A valine on a strand of Ferredoxin-1, from Vibrio, lay at the centre of the binding site, a hydrophobic spot with acidic residues around it.

Target sequence: MPKHTIKVNGELIDCAYNQDLSLLGQLEQVGYRIPRGCGIGCCGVCKLRLSKGQVVMDHKGGISDQDIEQGYILPCCSYPTEDIEILV

Starting binder: NNAVNLSINRFKRGEGYYADLIVRMPARYASGILRFLEKSRFPIEEVKVEEEGDRATVTVRLAGRSDQDVRRIARNLAFRVIRVLRELAQ

Modelled complex:
């Protein structure tokens, strides 16, 4: 699976490649501090807004359909499927 | 209305490991996605299609050897589905 680019507030980040690492894990690798709740997509504490691109979310009900439609994601259970940009 | 959303729901049933890839998209893309899935070699057990207005949801049930296996398979299919959706949008 190819490595995708990740931009945070317009800044490109670079982290060690690990295809099993969630978006949250990647953000933490480069020093971002994202609120971490359950870590598995059930509580919604890590919720962030996706401004460009797509992820696939392996969540357990911690995010509403309404939030998803508005571009929110749970980084703790999100995996980019293309280049993305998020707003923190 | 052009929104695309991809979710994974994983579960175990008996000795079997499964993942549902749930693709929410504009309804006009559903037939193209179904044609791709029909020709693919992913370990698909079932495909369900639900249409509501100009939106569609395609749910693809995948089987694997372990929870980690189905997670990897579902993420790979998600990547392929996004590429197909981008091609259909051109």
């Amino acid at each position: 699976m190819p490595k995708h680019t990740i931009k945070v507030n317009g800044e490109l980040i670079d982290c060690a490649y690990n295809q099993d690492l969630s978006l949250l894990g990647q953000l933490e690798q480069v020093g971002y501090r994202i609120p971490r709740g359950c870590g598995i997509g059930c509580c919604g504490v890590c919720k962030l807004r996706l401004s460009k691109g797509q992820v696939v979310m392996d969540h357990k009900g911690g995010i509403s359909d309404q939030d998803i439609e508005q571009g929110y994601i749970l980084p703790c259970c999100s995996y980019p499927t293309e280049d993305i940009e998020i707003l923190v | 209305n052009n929104a695309v959303n991809l979710s994974i729901n994983r579960f175990k049933r008996g000795e079997g490991y499964y993942a549902d890839l749930i693709v929410r998209m504009p309804a006009r893309y559903a037939s193209g996605i179904l044609r791709f899935l029909e020709k693919s070699r992913f370990p698909i057990e079932e495909v369900k299609v639900e249409e509501e207005g100009d939106r569609a949801t395609v749910t693809v049930r995948l089987a694997g050897r372990s929870d980690q296996d189905v997670r990897r398979i579902a993420r790979n299919l998600a990547f392929r589905v996004i590429r197909v959706l981008r091609e259909l949008a051109q």

Every structure here was modelled, and every verdict on binding was a prediction drawn from those models, not a measurement.

The binder's first strand paired with the target through backbone hydrogen bonds from Leu6 and Ile8 to target Met57. Both side chains rested on the central valine, Val56, as did Ala78 from the binder's second helix. Binder Arg10 and Arg86 formed salt bridges with target Asp58 and Glu82, respectively. Each variant was made by replacing residues in the best binder so far, the incumbent, and was judged against it.

The binder bearing asparagine 5 to histidine and serine 7 to threonine was predicted to outperform the starting design. On the first strand, Asn5 had lain against target Ile68, whereas His5 also reached Glu69. Thr7 kept serine's faint contacts and added one with Ile68, while binder Val4 lost its packing against target Gln54. Fuller coverage of the target helix may have helped, though neither replacement could be credited alone. Both were carried forward.

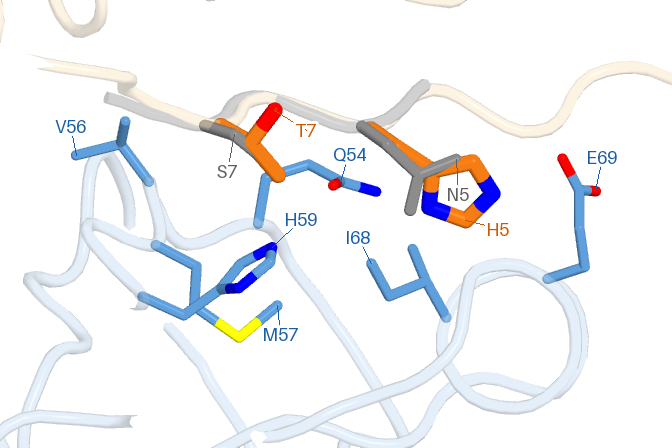
Asparagine 5 to histidine and serine 7 to threonine, with old side chains gray, new ones orange, and target residues, including Met57, Ile68 and Glu69, blue. Each close-up shows one of several predicted models, with close polar atoms joined by dashes; the text goes by what most predictions agree on, which may be fewer bonds.

When arginine 24 to proline and asparagine 76 to aspartate were introduced, the predicted complex was far weaker. Arg24, on the second strand, had grazed target Asp65, and Asn76, on the second helix, had grazed target Met1. No reliable binding geometry remained. Proline may have disrupted the strand, and the shift toward negative charge may have suited this acidic site poorly.

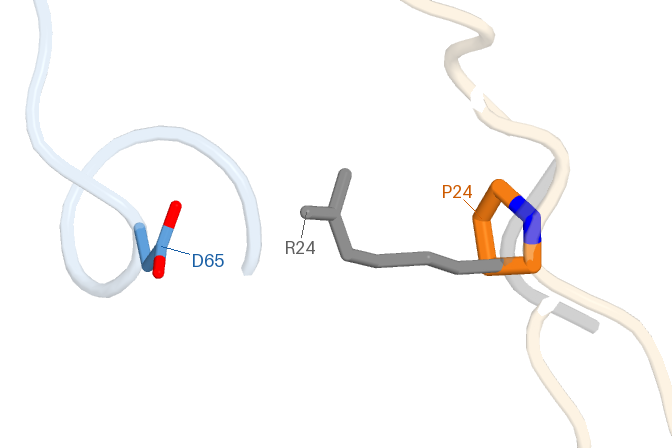
Arginine 24 to proline, beside target Asp65.

For the binder carrying alanine 78 to leucine, the modelled association was strongly disfavored relative to the incumbent. Alanine's methyl group had sat directly against target Val56, and the leucine variant could not be placed with confidence. The helix probably lay too close there to admit a larger side chain.

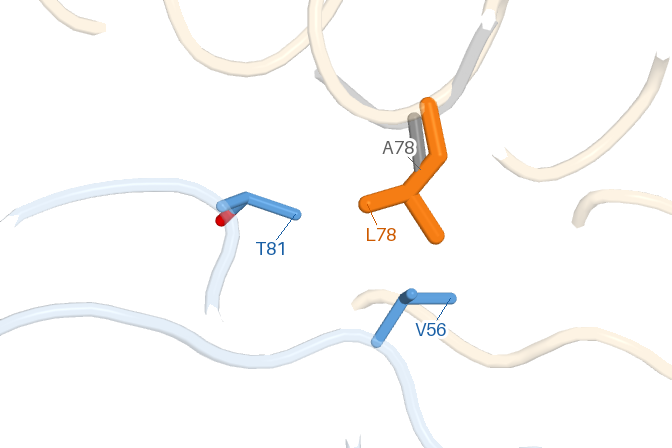
Alanine 78 to leucine, laid onto the earlier pose, with target Val56 and Thr81.

Once histidine 5 to tyrosine and leucine 21 to isoleucine were in place, the binder was expected to bind far more loosely. His5 had leaned on target Ile68 and Glu69, while Leu21, on the second strand, had only brushed Val56. With no dependable model of the new complex, the two effects could not be separated.

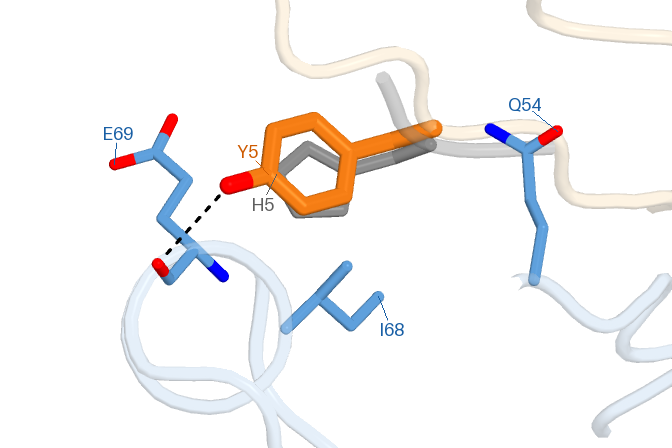
Histidine 5 to tyrosine, near target Gln54, Ile68 and Glu69.

The binder bearing phenylalanine 79 to serine outperformed the incumbent in the prediction. From the second helix, the ring had pressed against target Pro2, His4 and Thr81, whereas serine only skimmed His4, Pro80 and Thr81. Reduced contact did not explain the gain, but it suggested that the ring's packing was dispensable. Ser79 joined the incumbent.

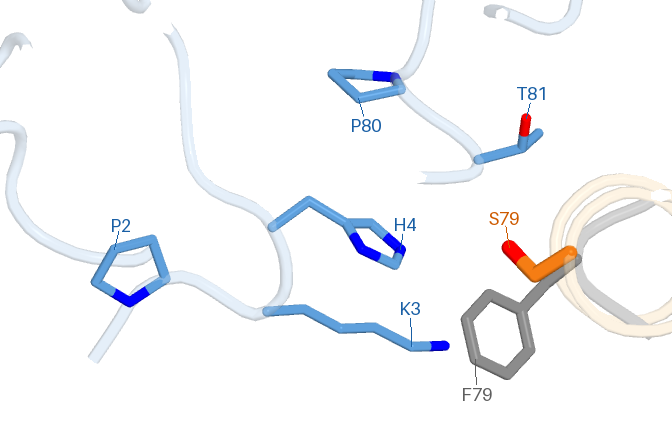
Phenylalanine 79 to serine, among target Pro2, His4, Pro80 and Thr81.

When leucine 6 to valine and isoleucine 82 to threonine were introduced, the computed complex was about as tight as before. Val6 preserved the contact with target Val56 and the backbone pairing with Met57. On the second helix, Thr82 kept isoleucine's contacts with target Gln54 and Thr81, reached Glu82 and hydrogen-bonded to Thr81. Binder Val4 and Thr7 also gained packing, yet the additions brought no net benefit, and the incumbent stayed.

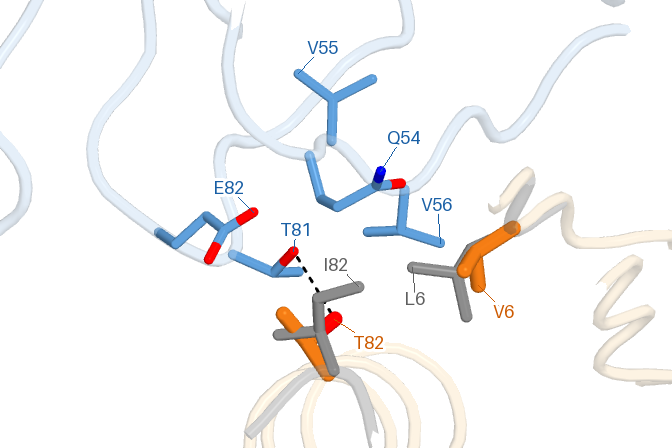
Leucine 6 to valine and isoleucine 82 to threonine, with target Gln54, Val56, Thr81 and Glu82.

For the binder carrying leucine 21 to isoleucine alone, association was predicted to be much less favorable. Leu21 had scarcely met target Val56, yet its isomer left no trustworthy pose. Branching nearer the backbone may have disturbed the binder's own packing behind the interface. This replacement could also have accounted for the earlier loss alongside Tyr5.

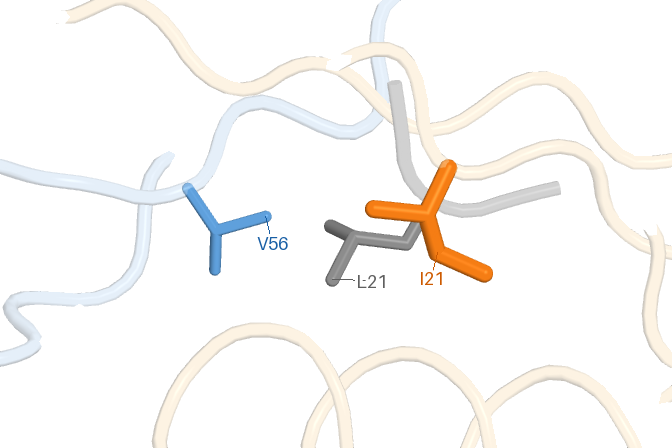
Leucine 21 to isoleucine, beside target Val56.

With arginine 72 to lysine in place, the binder was expected to bind much as before. On the second helix, arginine had lightly touched target Gln19, and lysine lightly touched both Gln19 and Asp20. Exchanging one flexible, positive side chain for another apparently mattered little, and lysine was not kept.

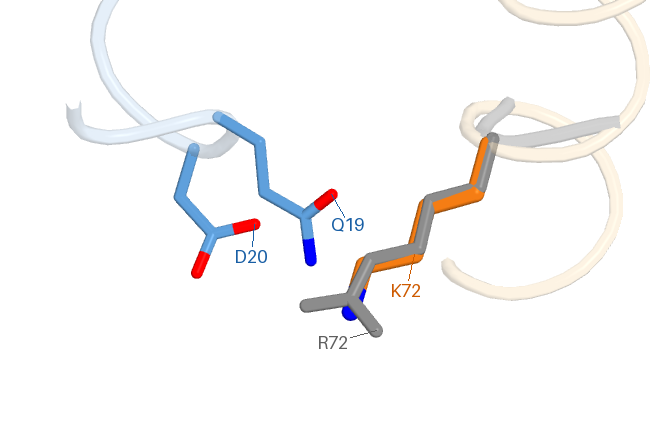
Arginine 72 to lysine, near target Gln19 and Asp20.

The binder bearing arginine 71 to alanine and arginine 72 to glutamine was computed to outperform the incumbent. Position 71 gave up a hydrogen bond to target Tyr79 for a glancing contact with Asp58, while Gln72 settled more fully against Gln19. Nearby, binder Arg75 gained a salt bridge with target Asp20. Thinning the helix's cluster of arginines may have freed Arg75 to make that pairing. Both replacements were carried forward.

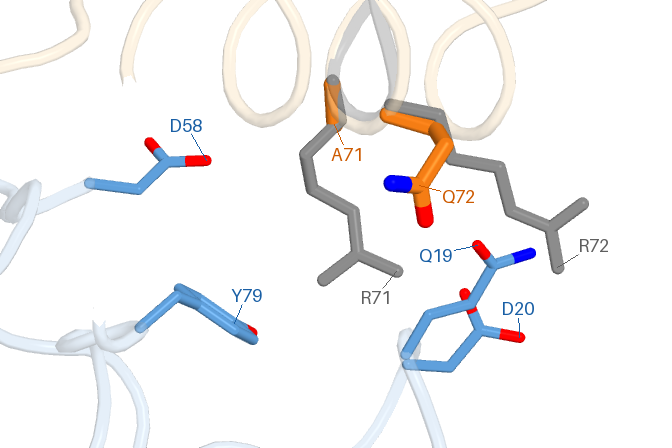
Arginine 71 to alanine and arginine 72 to glutamine, with target Gln19, Asp20, Asp58 and Tyr79.

When alanine 78 to tyrosine and arginine 86 to asparagine were introduced, the modelled complex was far weaker, and its geometry was uncertain. A large ring replaced the methyl facing target Val56, and neutral asparagine could not reproduce the salt bridge to Glu82. Crowding, lost charge pairing or both could have been responsible.

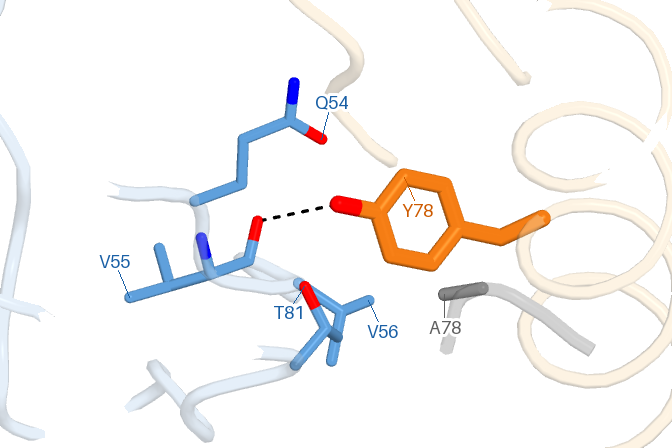
Alanine 78 to tyrosine, among target Gln54, Val55, Val56 and Thr81.

For the binder carrying isoleucine 8 to tyrosine and alanine 78 to threonine, the predicted association was heavily disfavored. Both original residues had covered target Val56. The binder now sat differently, with Tyr8 just reaching target Lys60 and Thr78 lying against Asp58. The larger, more polar pair seemed unable to reproduce the fit around the valine.

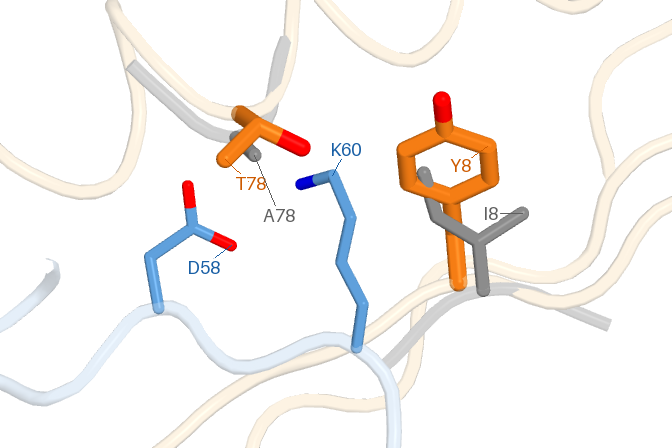
Isoleucine 8 to tyrosine and alanine 78 to threonine, with the old binder laid onto the new pose near target Asp58 and Lys60.

Once asparagine 1 to aspartate and isoleucine 8 to tryptophan were in place, predicted binding became much looser. Asn1, in a loop, had made slight contact with target Glu69, and Ile8 had fitted against Val56 and Asp58. No convincing pose emerged. Tryptophan's bulk was a plausible cause, though aspartate might also have repelled Glu69.

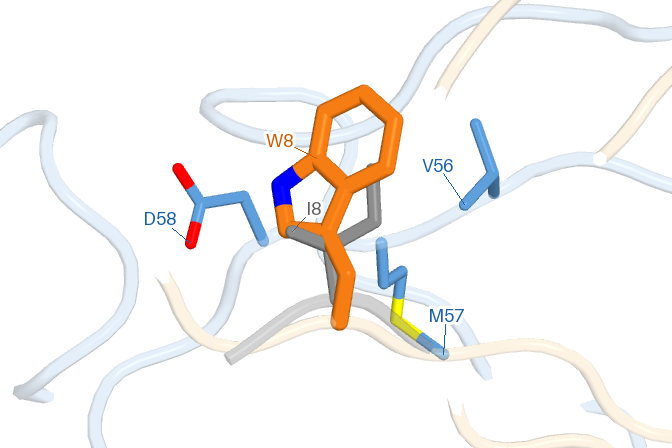
Isoleucine 8 to tryptophan, beside target Val56, Met57 and Asp58.

The binder bearing histidine 5 to methionine and serine 79 to tyrosine was predicted to perform like the incumbent. Met5 still touched target Ile68 but lost Glu69, along with a hydrogen bond that His5 by then made to the Ile68 backbone. Tyr79 lay against target Met1, Pro2 and His4, so a ring was tolerated there, at least in this pairing. Neither replacement was kept.

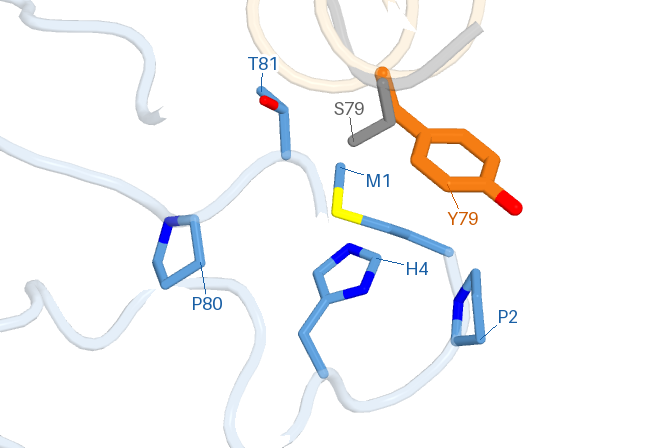
Serine 79 to tyrosine, among target Met1, Pro2, His4, Pro80 and Thr81.

When histidine 5 to tyrosine and leucine 6 to valine were introduced, the computed complex was far weaker. Tyr5 stayed against target Ile68 and Glu69 but lacked histidine's hydrogen bond. Val6 held on to Val56 and Met57, though both it and binder Ile82 lost their packing against target Gln54. Binder Arg86 gained a hydrogen bond to the backbone of target Thr81. These modest shifts did not readily explain so large a drop.

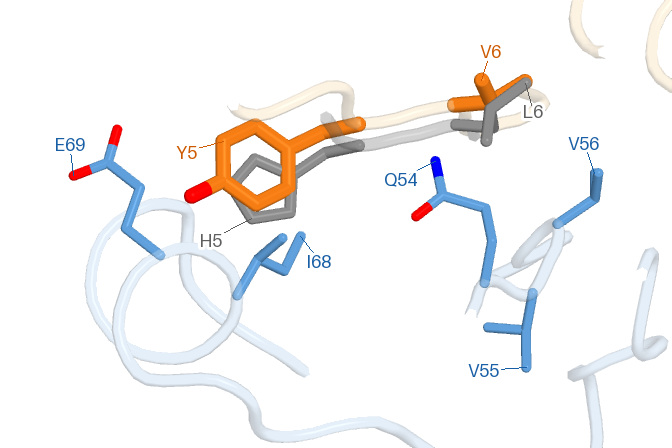
Histidine 5 to tyrosine and leucine 6 to valine, with target Gln54, Val56, Ile68 and Glu69.

For the binder carrying histidine 5 to arginine and isoleucine 8 to arginine, the modelled association was strongly disfavored, and no pose was reliable. The old side chains had covered target Ile68 and Val56, respectively. Despite the acidic residues nearby, charged groups probably made poor partners for those hydrophobic surfaces.

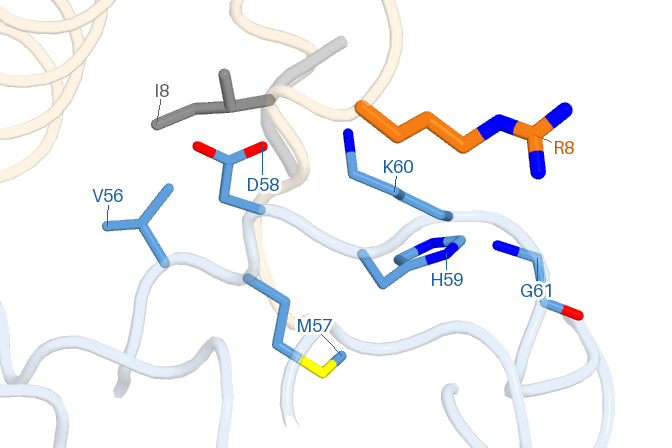
Isoleucine 8 to arginine, laid onto the earlier pose, along target Val56 through Gly61.

With histidine 5 to glutamine and threonine 7 to leucine in place, the binder was expected to bind about as before. Gln5 retained only the packing against target Ile68, while position 7 moved from target His59 to Met57 and Ile68. Leucine's hydrophobic contacts may have offset what histidine had supplied. The incumbent remained.

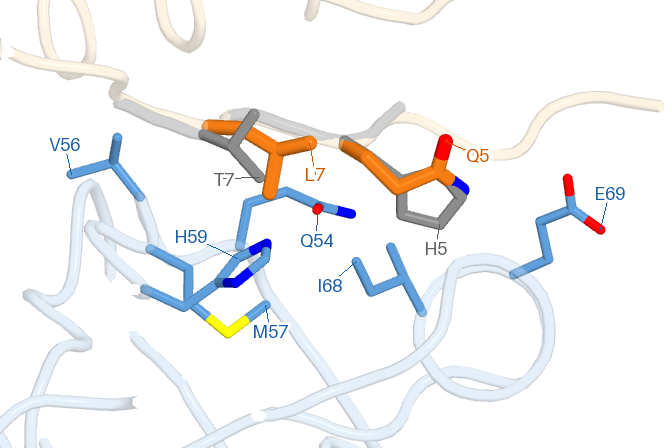
Histidine 5 to glutamine and threonine 7 to leucine, near target Met57, His59, Ile68 and Glu69.

The binder bearing arginine 10 to tyrosine was predicted to underperform the incumbent by a wide margin. From the first strand, Arg10 had lain against target Asp58 and formed a salt bridge with it. Tyrosine offered no matching charge, and the variant found no dependable pose, suggesting that the ion pair helped anchor the strand.

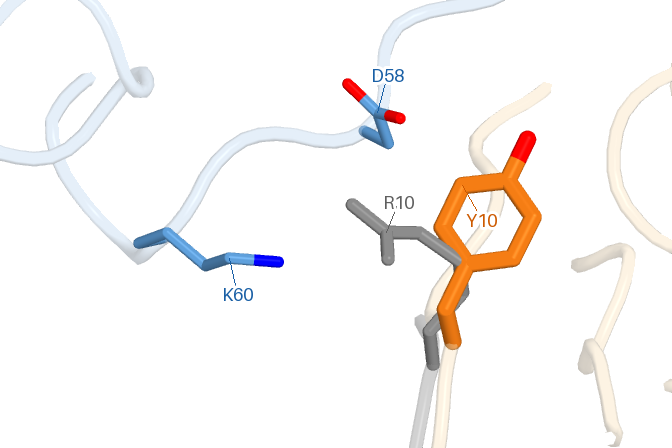
Arginine 10 to tyrosine, beside target Asp58 and Lys60.

When histidine 5 to tyrosine and glutamine 72 to arginine were introduced, the predicted complex was tighter. Tyr5 covered target Ile68 and Glu69, hydrogen-bonding to the backbone of Glu69 where histidine had used that of Ile68. The restored Arg72 traded glutamine's packing against target Gln19 for a salt bridge with Asp20. Either new bond could have contributed, and both replacements were kept.

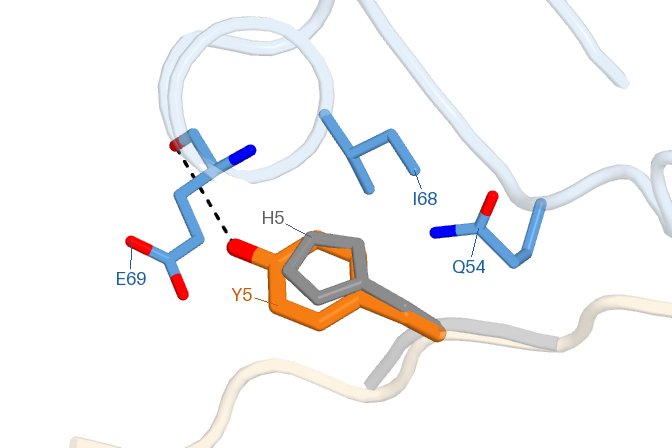
Histidine 5 to tyrosine, with target Gln54, Ile68 and Glu69.

That variant was the best overall, with a confidently modelled interface and predicted binding far better than the starting design's. It differed from the start at Tyr5, Thr7, Ala71 and Ser79.

Final binder: NNAVYLTINRFKRGEGYYADLIVRMPARYASGILRFLEKSRFPIEEVKVEEEGDRATVTVRLAGRSDQDVARIARNLASRVIRVLRELAQ

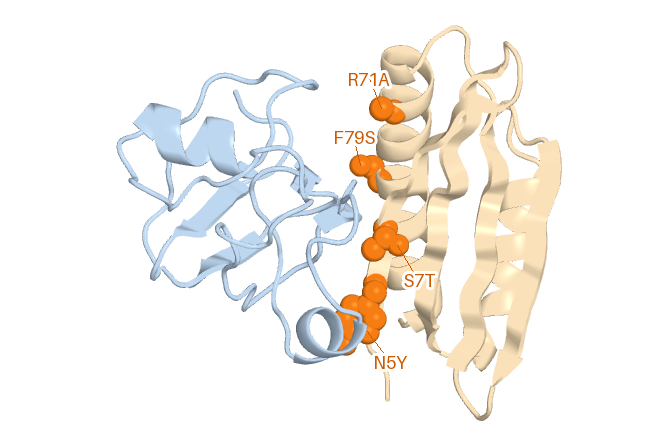
The whole final complex, with the target pale blue, the binder pale orange, and side chains that differ from the start as orange spheres.

The predictions favored a binder whose first strand paired with target Met57 and which enclosed Val56 with aliphatic Leu6 and Ile8 and a small Ala78, with Ile82 against target Gln54 and Thr81. Around that centre, binder arginines met the target's acids: Arg10 with Asp58, Arg24 with Asp65 and Glu69, Arg72 and Arg75 with Asp20, and Arg86 with Glu82. The leading designs had a hydrogen-bonding ring at position 5, over target Ile68 and Glu69, although tyrosine's results varied with the accompanying replacement. Small residues sufficed at positions 71 and 79.

The predictions most directly disfavored leucine at position 78, isoleucine at 21 and tyrosine in place of the charged Arg10. On the less certain evidence of paired replacements, they also argued against aromatic or charged residues at position 8, anything larger than alanine at 78, and proline in the second strand.